Editing a minibinder against a Devosia DUF6894 protein

The surface this binder covers is a stretch of strands, a neighbouring helix and nearby loops, where many acidic side chains mix with a few nonpolar ones. It belongs to the target, a DUF6894 domain-containing protein from Devosia. The binder is a helical minibinder of 78 residues.

Target sequence: MPKFTFETQRSDEETEPDFVTGEFDTVEHARREANQAFHEMAMDVRPSAELSTVRVTVKDDQGRIVARRVARFEAEDINP

Starting binder sequence: HVDEFVIALIKSLIPKSTNSSKRRPLRILLLQFRNAVHAIELEAEEEEDSEEELEEALEELAEEYVELIAEIVEKYPN

Computed backbone of the complex, before any changes:
Amino acid sequence: MPKFTFETQRSDEETEPDFVTGEFDTVEHARREANQAFHEMAMDVRPSAELSTVRVTVKDDQGRIVARRVARFEAEDINP
Amino acid sequence: HVDEFVIALIKSLIPKSTNSSKRRPLRILLLQFRNAVHAIELEAEEEEDSEEELEEALEELAEEYVELIAEIVEKYPN
Repeated sequence: MPKFTFETQRSDEETEPDFVTGEFDTVEHARREANQAFHEMAMDVRPSAELSTVRVTVKDDQGRIVARRVARFEAEDINP
Repeated sequence: HVDEFVIALIKSLIPKSTNSSKRRPLRILLLQFRNAVHAIELEAEEEEDSEEELEEALEELAEEYVELIAEIVEKYPN
């Protein structure tokens, strides 16, 4: 069964990504898992004045990137 | 199903704070668990396992991950 590597990183936690492997019968299944992982990471971000980035990258067993999801978060309070 | 319970448990424990010492390993564990559930479900479909056999496999996986969750929570108290 094909093995995929999920590289996850949230810029406001650590500078180094985390790596998790999983076996999926198709690339499309791995992409759906990437979507799920990405959404879960993004749900925990509290936007701030500093830019926060959430990134999920999926590589196949040959090291080729088959999916990438990126979100950027920031917030600004406007004091009238 | 027991796998949905474990997913909900992990999600409830991931803090909204900036404390990455507990949030990061719980997030990794969640992804690992979902990948393991997927593998079990795919194998059960290929083997034509009964629903009882599938549930037993998921229960064994869940017991393992509940212990892993507890280890993380104890290691990184807030």

All structures and changes in binding described here are predictions, not measurements. Each trial edits the baseline, meaning the best binder so far.

Q: Trial 1 makes two edits, K to Y at position 11 and L to K at position 42. Binder K11 forms a salt bridge with target E40, and L42 rests against target M1 and D25. What happens?

A: The pair is predicted to destabilize the complex greatly and is dropped. The variant cannot be placed reliably. Losing the salt bridge may matter, but either edit could be responsible.

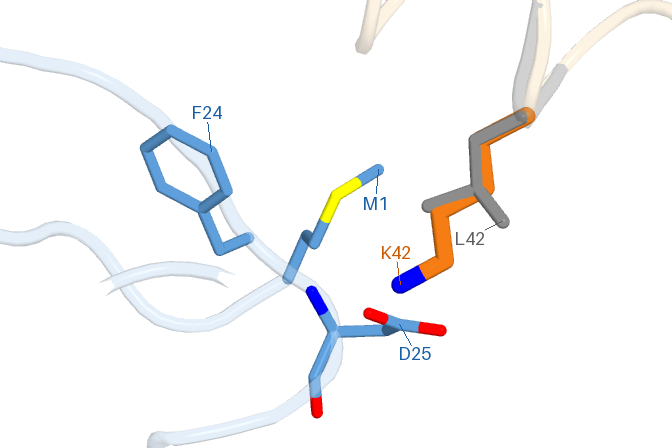
L to K at position 42, overlaid on the earlier pose, with the old side chain gray, the new one orange, and target M1, F24 and D25 blue. Each close-up shows one of several predicted models, with close polar atoms joined by dashes; the description keeps to bonds found in a majority of the models.

Q: Trial 2 combines I to Y at position 14 with R to H at position 23. Binder I14 only grazes target D44, while R23 pairs with target E13 near target R10. How does it fare?

A: Destabilization is predicted, so the baseline stays. The new contacts are uncertain. Histidine, shorter and mostly neutral, may replace arginine poorly, though the tyrosine could also contribute.

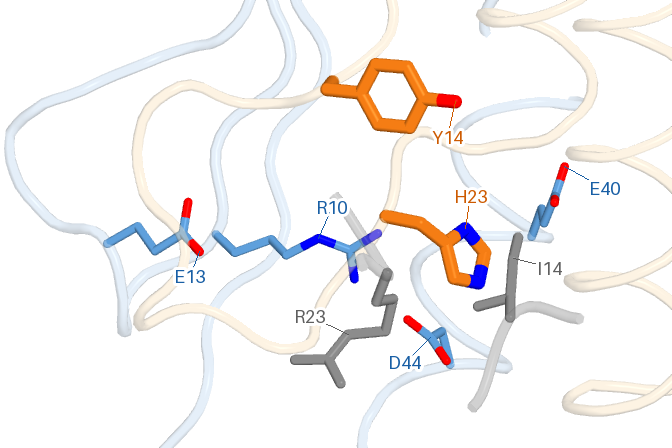
R to H at position 23 and I to Y at position 14, with target R10, E13, E40 and D44.

Q: Trial 3 is R to W at position 27. This arginine forms salt bridges with target E13 and D18, touches target M41 and lies near the target's positive R10. What follows?

A: The edit is predicted to destabilize the complex and is not kept. No dependable pose emerges. In this baseline, tryptophan perhaps cannot make up for the lost salt bridges.

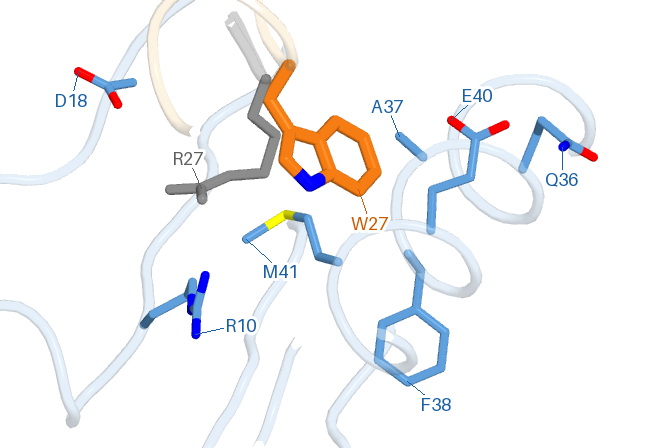
R to W at position 27, with target residues including R10, D18, E40 and M41.

Q: Trial 4 replaces the same salt-bridging arginine, with R to Y at position 27. What does tyrosine do?

A: Predicted stability is about unchanged, and the baseline stays. Tyrosine lies against target R10, M41 and D44 and hydrogen-bonds to D44, while binder I14 and S17 gain contacts. These gains plausibly offset the lost charge pairs.

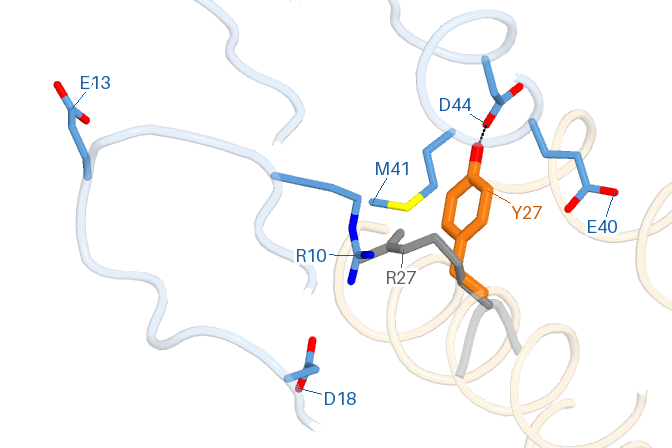
R to Y at position 27, with target R10, E13, D18, E40, M41 and D44.

Q: Trial 5 makes R to H at position 24 and L to N at position 30. Binder R24 pairs with target E14 and D18 and hydrogen-bonds to the target backbone at E16. Binder L30 touches target E40. What is the result?

A: Together they are predicted to destabilize the complex severely, and both are discarded. The binder's placement is unclear. Losing the arginine's network is a likely cause, but the asparagine's effect cannot be separated.

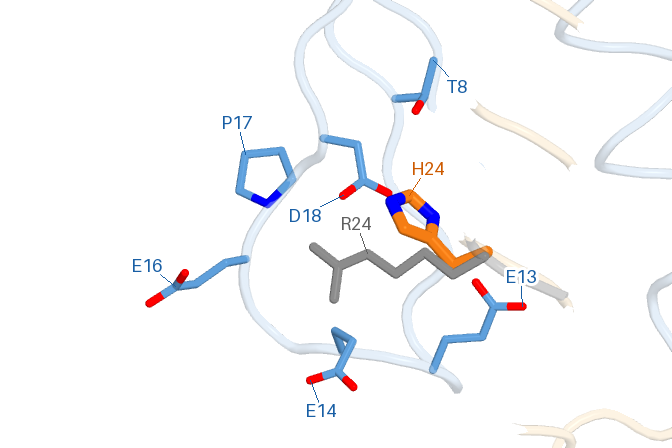
R to H at position 24, overlaid on the earlier pose, with target residues including E14, E16 and D18.

Q: Trial 6 edits the first helix, with F to D at position 5 and P to A at position 15. Neither old residue touches the target consistently. Does anything change?

A: The pair is predicted to stabilize the complex and joins the baseline. Binder A15 makes a backbone hydrogen bond to target R46, while D5 makes no lasting contact. Binder I14 and R23 engage target D44, and R27 loses target D18 and M41. Removing proline may let the backbone settle, though neither edit is tested alone.

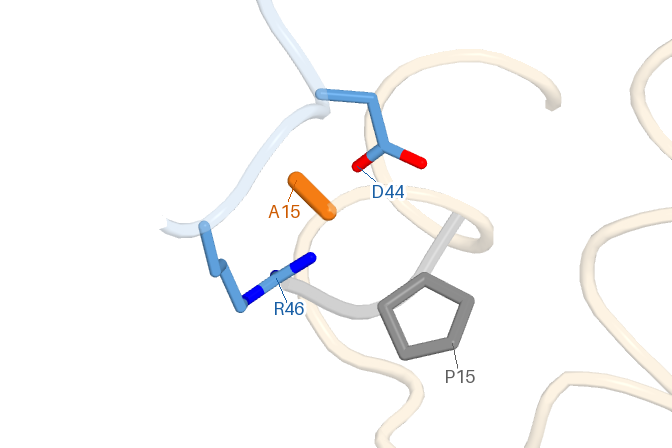
P to A at position 15, with target D44 and R46.

Q: Trial 7 is S to P at position 20, early in the second helix, where serine touches target E13. How does proline fare?

A: It is predicted to stabilize the complex and is carried forward. Proline still touches E13, and binder R23 loses its bridge to target D44, so the contacts do not explain the gain. Proline may stiffen the start of the helix.

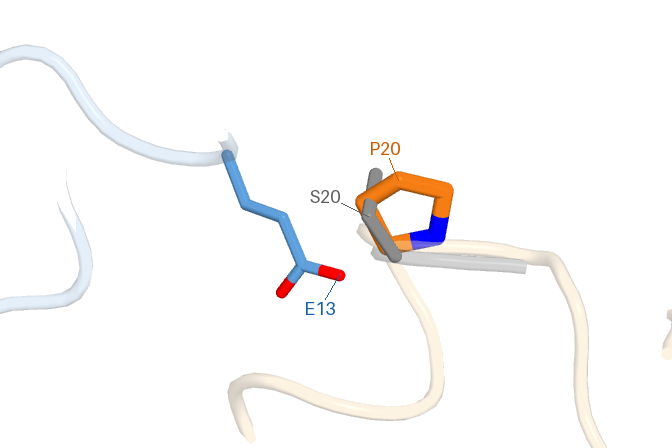
S to P at position 20, with target E13.

Q: Trial 8 is Q to L at position 32, where glutamine leans on V20 in a target strand. What is the effect?

A: A large destabilization is predicted, so glutamine stays. Without a trustworthy pose, contacts offer no explanation. The position may need a polar group despite its nonpolar neighbour.

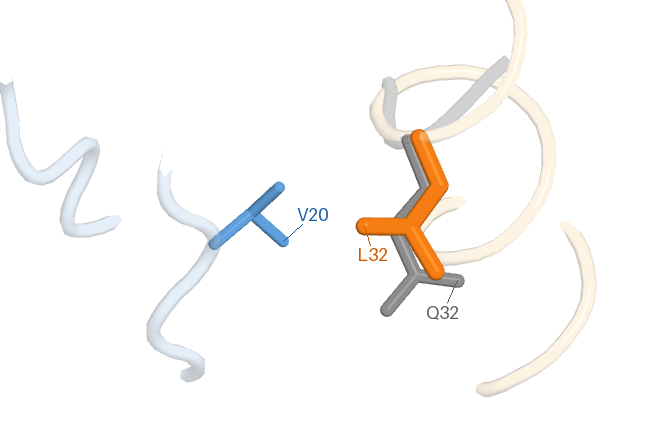
Q to L at position 32, overlaid on the earlier pose, with target V20.

Q: Trial 9 is I to K at position 28, in the second helix. The isoleucine sits against target D18. What does lysine do?

A: Lysine is predicted to stabilize the complex and enters the baseline. It contacts target D18 and V20, while binder R23 and R27 gain salt bridges to target D44 and some other contacts lapse. Positive charge probably suits this acidic area, although lysine forms no salt bridge itself.

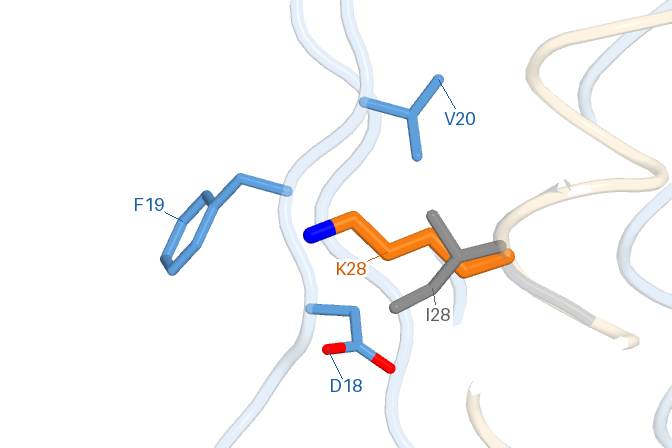
I to K at position 28, with target D18, F19 and V20.

Q: Trial 10 is R to F at position 23. The arginine now bridges to target E13 and D44. How does the complex respond?

A: The edit is predicted to destabilize it and is set aside. Phenylalanine touches E13 but cannot pair with either acid, and binder R24 also loses contacts. Consistent with trial 2, this position seems to favor positive charge.

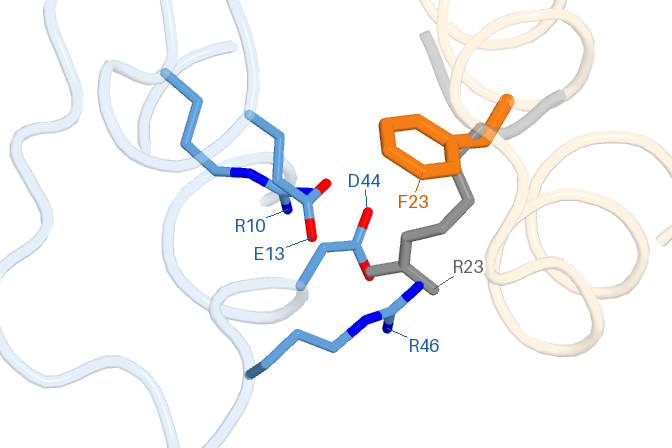
R to F at position 23, with target R10, E13, D44 and R46.

Q: Trial 11 is K to E at position 28, where lysine contacts target D18 and V20. What comes of it?

A: The prediction is strong destabilization, and lysine remains. No pose is reliable, but repulsion from target D18 would fit the order here: positive first, neutral next, negative last.

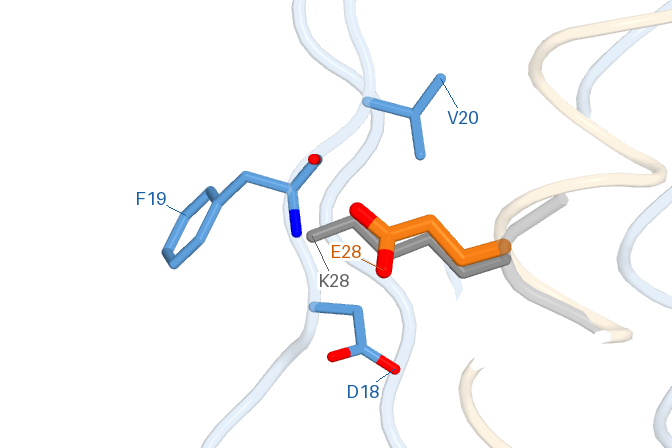
K to E at position 28, with target D18, F19 and V20.

Q: Trial 12 is L to E at position 31. This leucine nestles among target F6, V20, E33 and A37. What happens?

A: Glutamate is predicted to destabilize the complex greatly and is rejected. Its contacts are uncertain, but it would probably bury a charge in a largely nonpolar patch beside an acid.

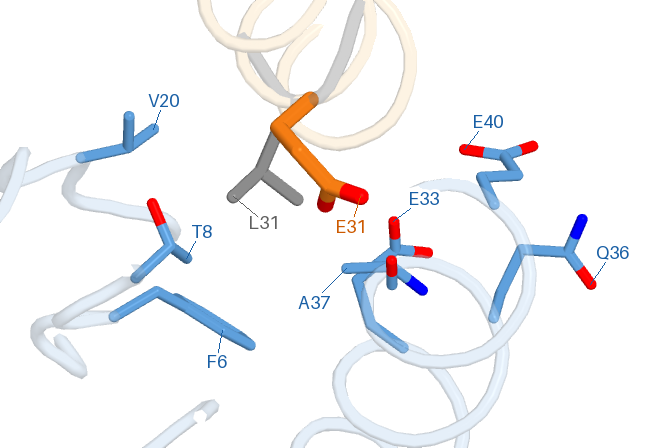
L to E at position 31, overlaid on the earlier pose, with target residues including F6, V20, E33 and A37.

Q: Trial 13 combines R to W at position 27 with L to Q at position 42. Binder R27 now bridges to target E13 and D44 and presses against target R10, while L42 touches target M1 and D25. What is the outcome?

A: The pair is predicted to stabilize the complex, and both edits are kept. Tryptophan lies against target R10, E40, M41 and D44, removing a like-charge contact. Glutamine still touches M1 and hydrogen-bonds to D25. The contrast with trial 3 could reflect the glutamine, the edits adopted since, or both.

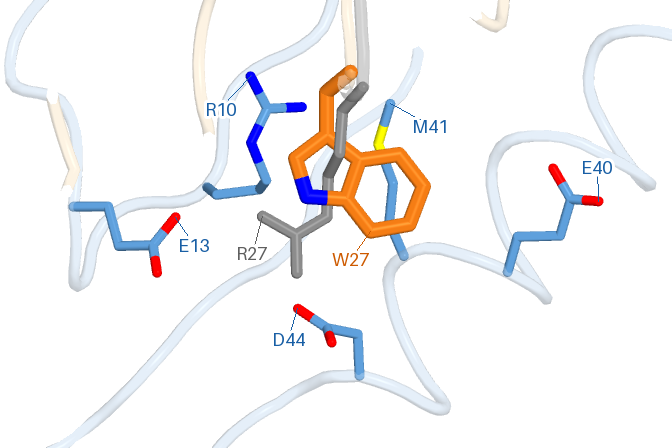
R to W at position 27, with target R10, E13, E40, M41 and D44.

Q: Trial 14 is S to K at position 21, a second-helix residue without persistent target contact. Does it matter?

A: Predicted stability stays about level, and the baseline holds. Binder K28 regains target D18, but the new lysine finds no regular partner, which probably explains its indifference.

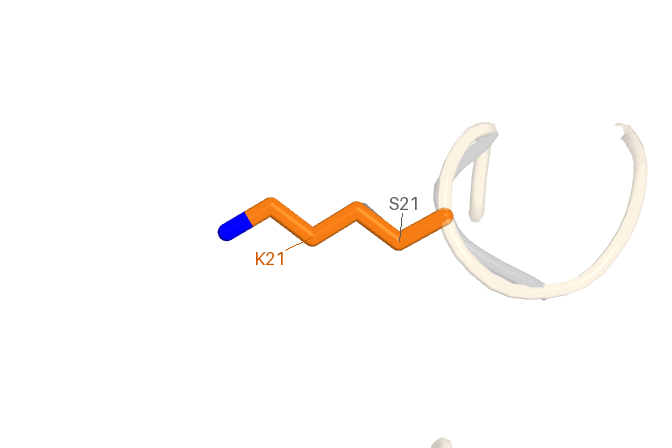
S to K at position 21, with no target residue near enough to draw.

Q: Trial 15 repeats S to K at position 21 and adds N to V at position 35. The asparagine hydrogen-bonds to the target backbone at T21 and touches target G22 and F24. What follows?

A: The complex is predicted to be about as stable as before, and neither edit is kept. Valine retains G22 and F24 without the hydrogen bond, and lysine remains unengaged. That bond may be dispensable, or shifts elsewhere may compensate.

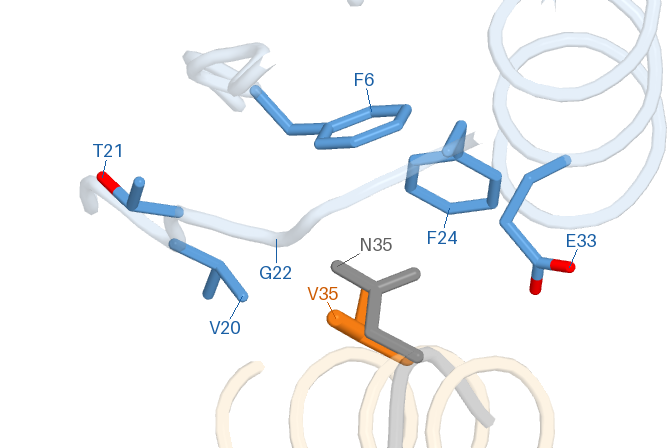
N to V at position 35, with target residues including T21, G22 and F24.

Q: Trial 16 makes L to V at position 31 and Q to R at position 32. Both old residues touch target V20, and leucine also meets target F6 and E33. How does the pair fare?

A: It is predicted to destabilize the complex sharply and is dropped. The binder adopts a different pose, with valine against target E40, M41 and D44 and arginine just brushing D44. Valine may underfill the original patch, or arginine may fit poorly beside it.

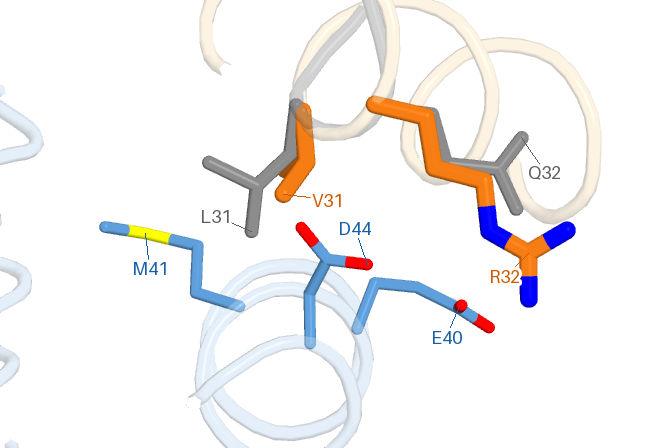
L to V at position 31 and Q to R at position 32, with the old binder overlaid on the new pose beside target E40, M41 and D44.

The best design comes from trial 13 and is predicted to form a far more stable complex than the starting binder. Its new residues are D5, A15, P20, W27, K28 and Q42.

Final binder sequence: HVDEDVIALIKSLIAKSTNPSKRRPLWKLLLQFRNAVHAIEQEAEEEEDSEEELEEALEELAEEYVELIAEIVEKYPN

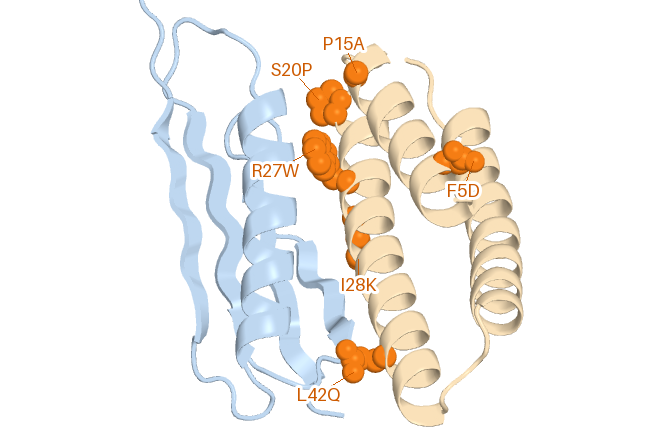
The final complex, with the target pale blue, the binder pale orange and side chains that differ from the start as orange spheres.

The predictions favor a second helix that combines a nonpolar centre with positive charges facing the target's acids. Binder L31 covers target F6 and V20, with glutamine beside it at 32, arginines at 23 and 24, and lysine at 28. Binder K11 and R34 pair with target E40, while N35 and H38 cover target F24, though R34 and H38 are untested and valine is tolerated at 35.

Proline is favored at 20, and D5 and A15 are favored as a pair. Tryptophan at 27 is favored only together with glutamine at 42 in the later baseline. The predictions argue against acids at 28 or 31, leucine at 32, and giving up the arginine at 23 or, less certainly, at 24.